Client: How does a nanobody grip a site where exposed tyrosine rings and aliphatic side chains lie among charged and amide groups? It has to cover the greasy parts without stranding the polar ones. My target is an HNH domain-containing protein from Bacillales.

The target sequence is: MRKNNQKYRESGGYRSWLNSNKDKIQKYHDAKLMHRTHNITDEEWKKCKEYFNNSCAYCGLHIDDHYRKIRGINKKIDLHKEHVDHSGANDITNCIPSCLNCNSQKWVFELEDWYNVSNENYTYERLNKIYKWLRKVSSC

The starting nanobody is: QVQLVESGGGLVQPGRSLRLSCAASGYTSVLYPYAWYRQAPGKQRELVASIFFNGRTEYADSVKGRFTISRDNGKNTVYLQMNSLKPEDTAVYYCNVGADDYWGQGTQVTVSS

The predicted pose of the binder on its target:
């Protein structure tokens, strides 16, 4: 039986339960976020990175040169699973590899509004490679 | 499958104009960039003009101010207006949808006295 909210329909009892169970509520939200990231399998992600030569699709930074500074120490990290369309699918059909810097700079902008001749990393060839990948994975 | 048909080429005198058309049929062509390329004899194919999904346009330096790319989304057709043509513009012109390797037969443009 589902127990979350239906058990305590009176406002006093329900609100007390919510306050006492914030950790459980946070765990449910974290699991939903983890399930969204599971929409891309490890195999799909590996193939995605390989298509882009294990490099940022926007700037070409190779994964071996990709670091995040944590408490003053540079640690190698994976490329980000970039959502090309911020509002789009949470699976491989909307995913390319991106470095931390490009991912942060693109943020929620539309691709062609951000990735164009005003962007120092932009080339027509790189943009076309992104579109080729997205078309390839969307045709499955 | 996307099919691209170029037309509008011909023989013209220097300083004249031509308008090329690229009719696209098939799927979702308006979601990707369109581009015009050209290839002169003995040279590599070069990008001439692009029009993007958001409407932005880009041009090779050699054609800026003379050529204009445009799109009619209702007809899935992309145009290249070529003004002030020079002998150096002589080439076979191809259109391409940016994400595809599909190329038509092209349309010949010859600029000669």
């Amino acid at each position: 039986m589902r127990k979350n909210n239906q058990k305590y329909r009176e406002s006093g009892g329900y609100r007390s339960w919510l306050n006492s169970n914030k950790d459980k509520i946070q765990k449910y939200h974290d699991a939903k976020l983890m399930h969204r990231t599971h929409n891309i399998t490890d195999e799909e992600w590996k193939k995605c990175k390989e298509y882009f030569n294990n490099s940022c699709a926007y700037c070409g930074l190779h994964i071996d040169d990709h670091y995040r500074k944590i408490r003053g120490i540079n640690k190698k990290i994976d490329l980000h699973k970039e959502h090309v369309d911020h509002s789009g699918a949470n699976d491989i059909t909307n995913c390319i590899p991106s470095c931390l810097n490009c991912n942060s700079q693109k943020w929620v902008f539309e691709l062609e509004d951000w990735y164009n001749v005003s962007n120092e990393n932009y080339t027509y060839e790189r943009l076309n490679k992104i579109y080729k990948w997205l078309r390839k994975v969307s045709s499955c | 499958q996307v099919q691209l048909v170029e037309s509008g080429g011909g023989l013209v005198q220097p300083g004249r104009s031509l308008r090329l058309s690229c009719a696209a049929s098939g799927y979702t062509s308006v979601l990707y960039p369109y581009a015009w390329y050209r290839q002169a004899p003995g040279k590599q194919r070069e990008l001439v003009a692009s029009i993007f999904f958001n409407g932005r346009t880009e041009y090779a330096d050699s054609v800026k101010g003379r050529f204009t790319i445009s799109r009619d989304n209702g007809k899935n057709t992309v145009y290249l207006q070529m003004n002030s043509l020079k002998p150096e513009d002589t080439a076979v012109y191809y259109c391409n949808v940016g994400a595809d390797d599909y190329w038509g037969q092209g349309t010949q443009v010859t600029v000669s006295s």

Consultant: That takes a match in both shape and chemistry. All structures and outcomes here come from computation, not experiment. Numbering is sequential along each chain, without an antibody scheme; among the residues we discuss, those from 112 upward are the target's and the rest are the binder's.

Client: What does D100Y in CDR3 do?

Consultant: It is predicted to stabilize the complex greatly. The starting nanobody cannot be placed reliably on the target, whereas this mutant docks with Y100 against target R135. An aromatic ring plausibly suits arginine's flat guanidinium group and long stem. This becomes the baseline.

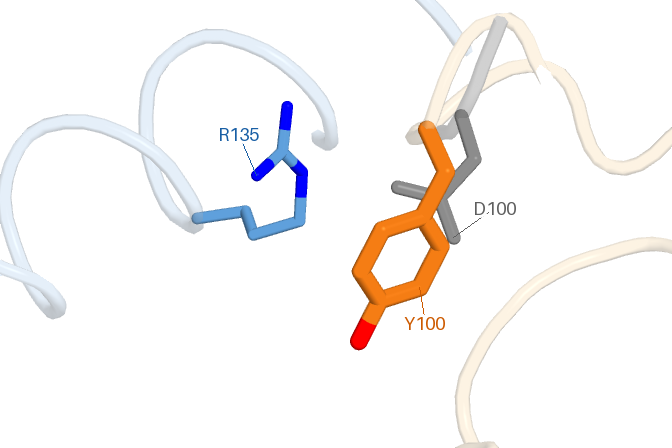
D100Y is shown with target R135, with the old side chain gray, the new one orange and the target blue. Only one of the repeated predictions is pictured each time, with dashes for its possible hydrogen bonds; the text counts only contacts that most of the models share.

Client: And Y34K, in CDR1?

Consultant: It comes out about level in the prediction, so the baseline stays. Tyrosine and lysine both merely graze target Y124, which suggests that the ring at 34 contributes little.

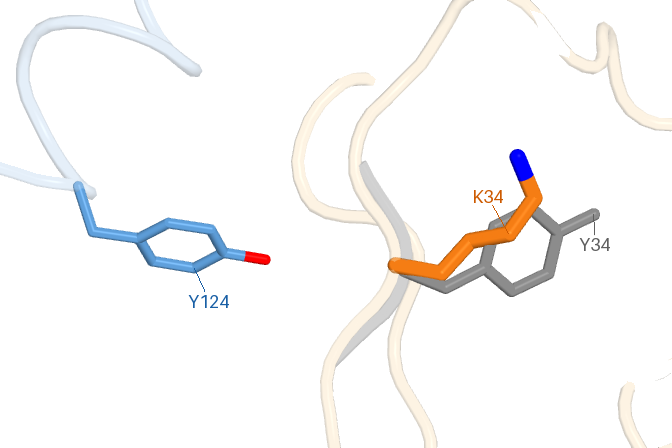
Y34K is shown beside target Y124.

Client: How about G98N in CDR3?

Consultant: That is computed to be strongly unfavorable. G98 lightly touches target N128 and K132, and with asparagine no dependable binding arrangement emerges. There may be too little room for an amide side chain so near the target helix.

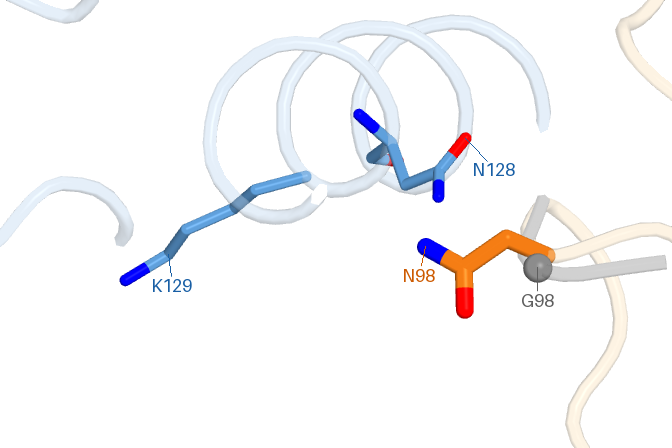
G98N is shown with target N128 and K129.

Client: What happens with Y34G+A99Q+Y100F, across CDR1 and CDR3?

Consultant: This mutant falls far behind in the prediction, and its placement is uncertain. In the baseline, A99 rests against target Y131 and its backbone hydrogen-bonds to R135, the partner of Y100. Glutamine might crowd that spot, but the three effects cannot be separated.

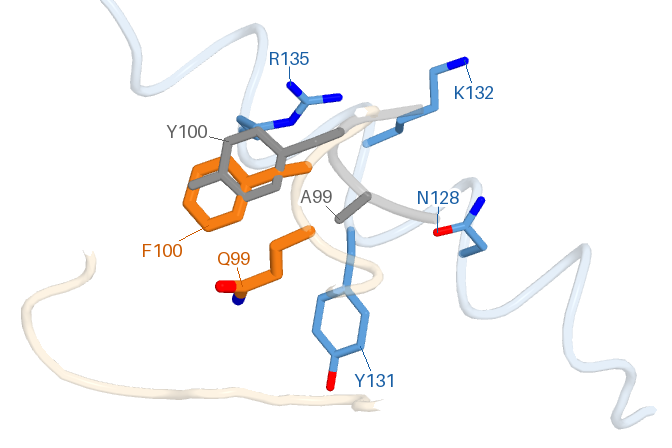
A99Q+Y100F is shown with target N128, Y131, K132 and R135.

Client: And L31R+G98A, in the same loops?

Consultant: The pair is computed to be favorable and becomes the baseline. R31 keeps leucine's faint contact with target E112 but not with Y131, and A98 brushes Y124, N128 and Y131. Binder A99 gains a backbone hydrogen bond to N128 and packing against R135, while F53 and N54 lose their hydrogen bonds to E112. A methyl group may seat CDR3 better, though neither mutation can be credited alone.

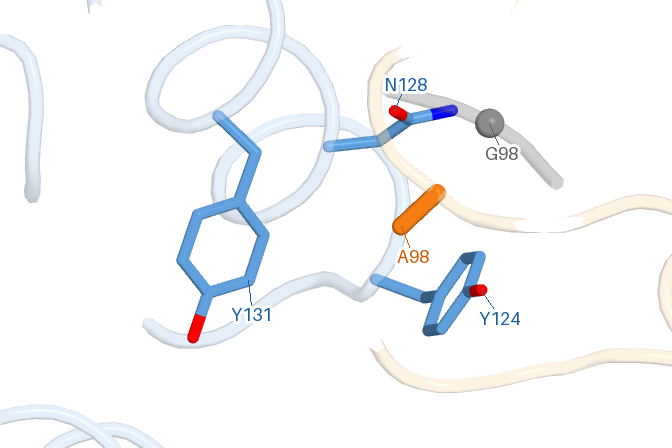
G98A is shown with target Y124, N128 and Y131.

Client: What about Y32L+F53Y+E58D, spanning CDR1 and CDR2?

Consultant: It is computed to be roughly neutral and is not kept. L32 still lies against target Y131, and position 53 still skims E112. The shorter D58 retains V117 but loses the packing and hydrogen bond with Y122. Binder F52 shifts from Y124 toward N116 and Y122, perhaps compensating.

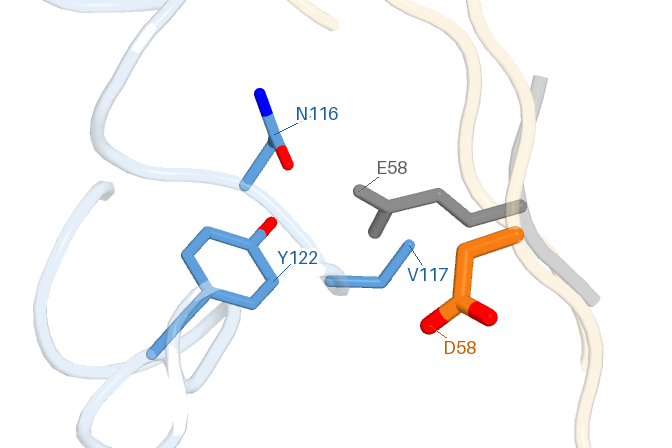
E58D is shown with target N116, V117 and Y122.

Client: How does F52I+E58T in CDR2 fare?

Consultant: It is predicted to destabilize the complex. F52 covers target E112, Y124 and L127, whereas isoleucine reaches E112 and N116. T58 keeps V117 but gives up Y122. Since the previous mutant tolerates losing that link, I suspect the missing ring at 52, although it is not changed alone.

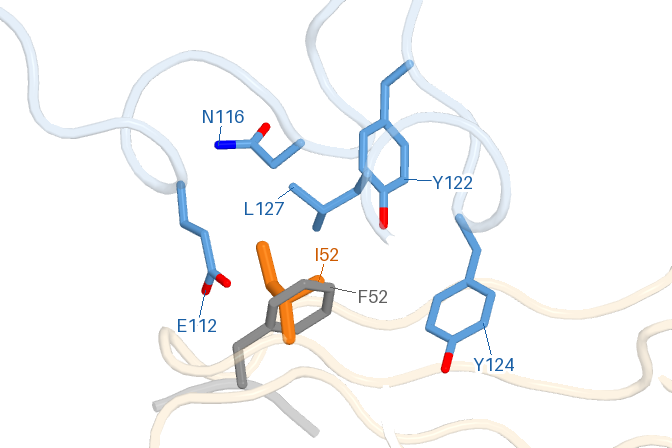
F52I is shown with target E112, N116, Y122, Y124 and L127.

Client: What does V30R in CDR1 do?

Consultant: It comes out behind in the prediction. Neither side chain touches the target consistently, yet binder P33 loses target Y124, and F52 loses Y124 and L127, while Y37 gains Y124. The effect seems indirect, possibly through loop shape.

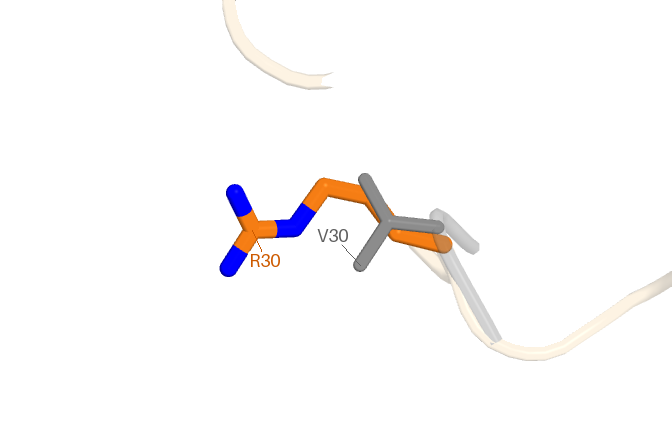
V30R is shown with no target residue near enough to draw.

Client: And Y34K+N54S+R56I, in CDR1 and CDR2?

Consultant: This combination is predicted to stabilize the complex and is carried forward. K34 still grazes target Y124, S54 drops a faint contact with D113, and I56 packs against N116, which arginine only brushes. Framework Y37 gains packing against Y124 and a hydrogen bond to E125, and F52 gains N116. Meanwhile P33 and F52 leave Y124, and E58 loses its hydrogen bond to Y122. Y34K alone is neutral on an earlier baseline, which hints that the CDR2 mutations matter.

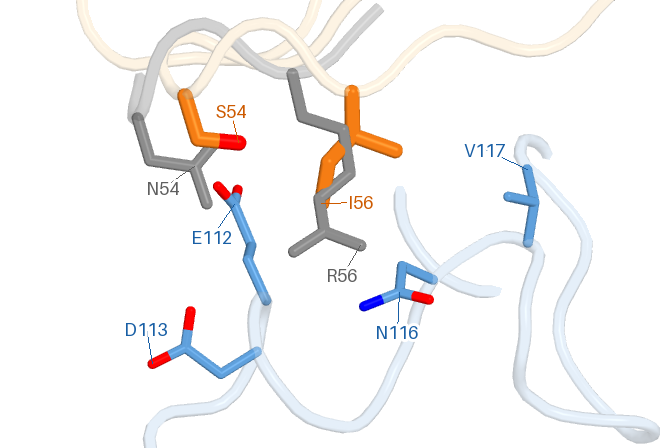
N54S+R56I is shown with target E112, D113, N116 and V117.

Client: What about F52Y+V97G+Y102D, in CDR2 and CDR3?

Consultant: It is computed to be highly unfavorable, leaving no trustworthy docking. F52 sits among target E112, N116, Y122 and L127, while V97 and Y102 only skim Y124 and R135, respectively. Burying a hydroxyl could be costly, as could removing side chains that support CDR3.

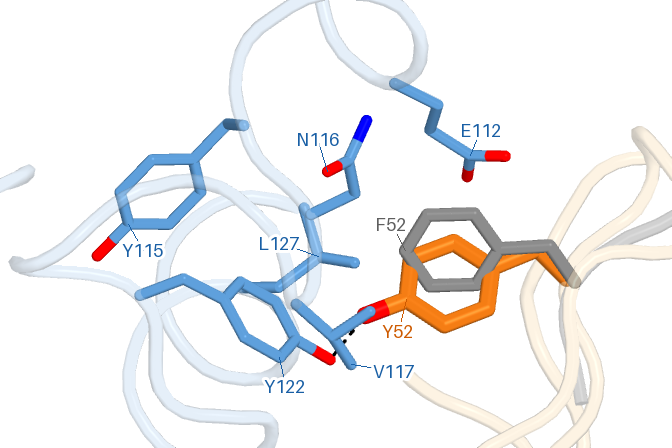
F52Y is shown with target E112, Y115, N116, V117, Y122 and L127.

Client: How does T28V in CDR1 compare?

Consultant: It comes out ahead in the prediction and becomes the baseline. A methyl replaces a hydroxyl, but neither residue makes lasting contact with the target, so the contacts do not explain the gain.

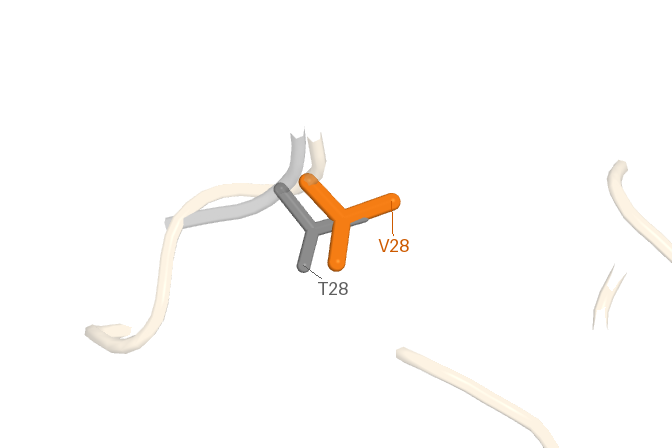
T28V is shown with no target residue within drawing range.

Client: And Y32W+N96G+D101Y, in CDR1 and CDR3?

Consultant: Together they are predicted to destabilize the complex severely, and the binder has no reliable position. In the baseline, Y32 lies against target Y131, N96 hydrogen-bonds to Y124, and D101 forms a salt bridge with K132. The mutant enlarges the ring and removes both the amide and the charge; any of these could be responsible.

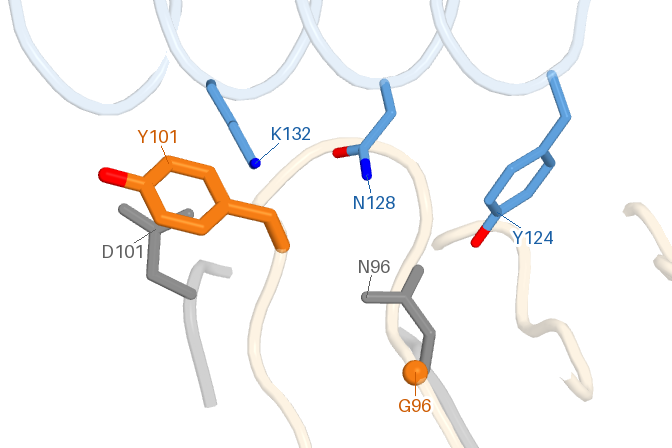
N96G+D101Y is shown laid onto the earlier design's pose, with target Y124, N128 and K132.

Client: What of Y32F+A98S, in those loops again?

Consultant: It comes out far behind in the prediction. F32 still meets target Y131. S98 keeps alanine's packing and backbone hydrogen bond with Y124, and trades packing against N128 for a hydrogen bond. Such modest differences hardly explain the drop, although stripping water from the serine or losing the tyrosine hydroxyl might contribute.

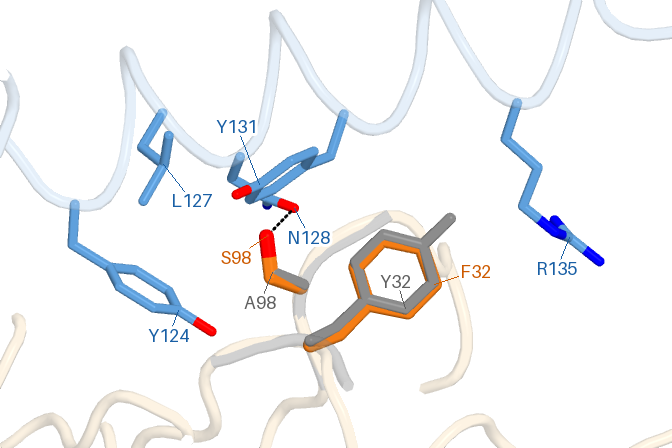
Y32F+A98S is shown with target Y124, L127, N128, Y131 and R135.

Client: How about P33I+Y100L, also in CDR1 and CDR3?

Consultant: The pair is computed to be very unfavorable, with no convincing placement. Baseline P33 rests on target Y131 and Y100 on R135. Losing proline's rigidity may reshape CDR1, and leucine offers arginine no aromatic face.

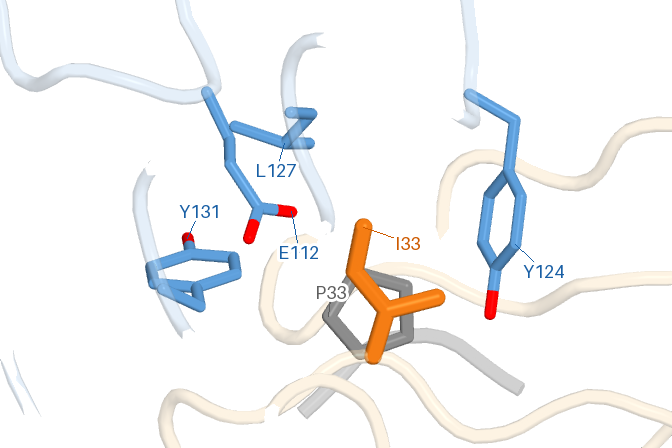
P33I is shown with target E112, Y124, L127 and Y131.

Client: What does T57A in CDR2 do?

Consultant: Predicted stability is essentially unchanged, and the baseline keeps threonine. Either residue just brushes target V117, so the hydroxyl seems dispensable.

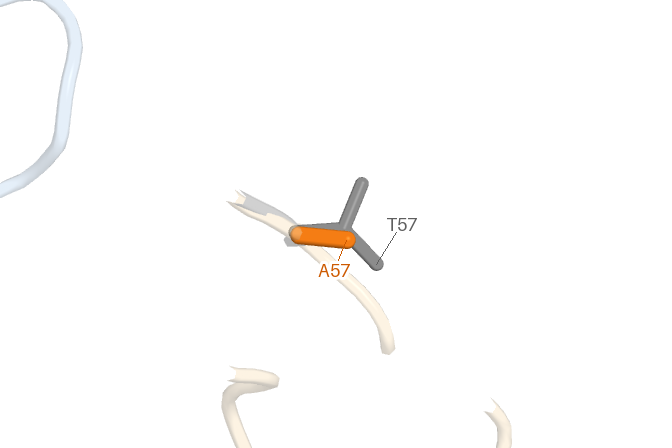
T57A is shown with no target residue close enough to draw.

Client: And Y100F by itself?

Consultant: It is predicted to destabilize the complex. Phenylalanine still packs against target R135, but binder A98 loses its packing against N128. This isolates the tyrosine hydroxyl as useful, perhaps for positioning CDR3, though no hydrogen bond from it to the target is evident.

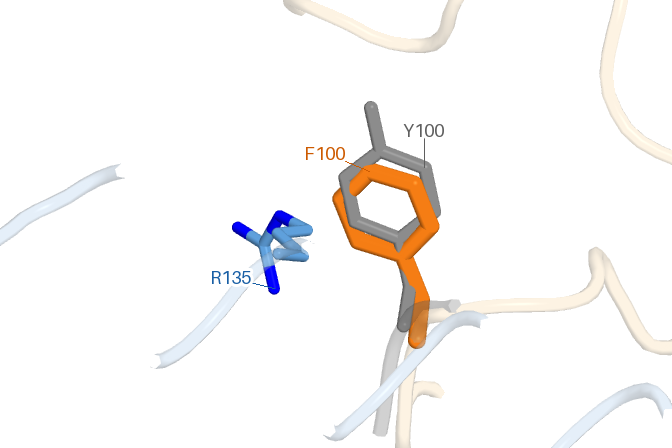
Y100F is shown beside target R135.

Client: What happens with P33V+T57L, in CDR1 and CDR2?

Consultant: The prediction puts it far behind, without a settled docking. P33 packs against target Y131 in the baseline, while T57 only skims V117. Both mutants lacking this proline fare badly, which points toward it, but each carries another mutation.

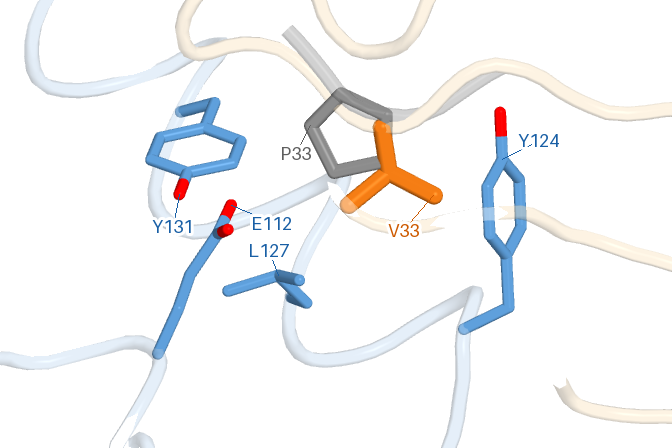
P33V is shown with target E112, Y124, L127 and Y131.

Client: And T57R+Y100R+D101N, in CDR2 and CDR3?

Consultant: It is computed to be strongly unfavorable, and no credible arrangement emerges. Position 57 is peripheral, but Y100R puts a positive charge where the ring meets target R135, and D101N removes the charge paired with K132. An electrostatic mismatch is a reasonable inference.

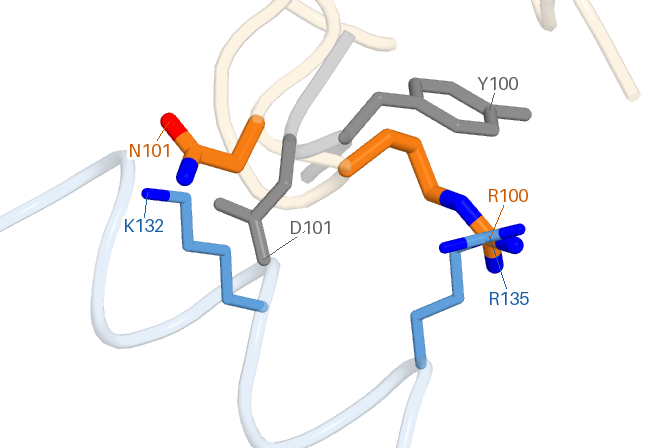
Y100R+D101N is shown laid onto the earlier design's pose, with target K132 and R135.

Client: Which design is best overall?

Consultant: The one carrying T28V+L31R+Y34K+N54S+R56I+G98A+D100Y. It comes out far ahead of the start in the prediction, with a confidently modelled interface.

Its sequence is: QVQLVESGGGLVQPGRSLRLSCAASGYVSVRYPKAWYRQAPGKQRELVASIFFSGITEYADSVKGRFTISRDNGKNTVYLQMNSLKPEDTAVYYCNVAAYDYWGQGTQVTVSS

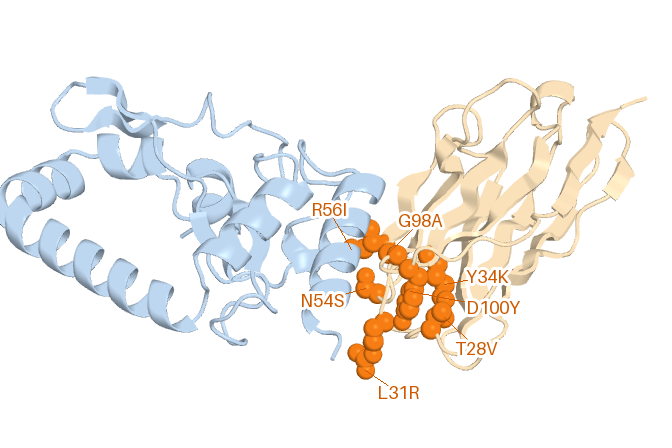
The whole final complex is shown with the target pale blue, the binder pale orange and the side chains that differ from the start as orange spheres.

Client: So what does this target want from a binder?

Consultant: The predictions favor covering its exposed tyrosines while supplying polar partners nearby. Target Y124 is surrounded by binder A35, Y37, L47, S50, N96 and A98, with hydrogen bonds from N96 and the A98 backbone; Y37 also bonds to target E125. Target Y131 is covered by binder Y32, P33 and A99. In CDR2, the F52 ring spans target E112, N116, Y122 and L127, and E58 rests against V117.

In CDR3, they favor alanines at 98 and 99, which probably let the backbone approach target Y124 and N128. They also favor tyrosine at 100 against R135, the preference best supported by single mutations, and an acidic residue at 101 opposite K132.

They argue against asparagine at 98, arginine at 30, and aspartate or phenylalanine at 100. Less certainly, because the mutations come in groups, they discourage replacing P33, F52 or N96, putting serine at 98 or bulk at 99, and facing the target's K132 and R135 with positive charge.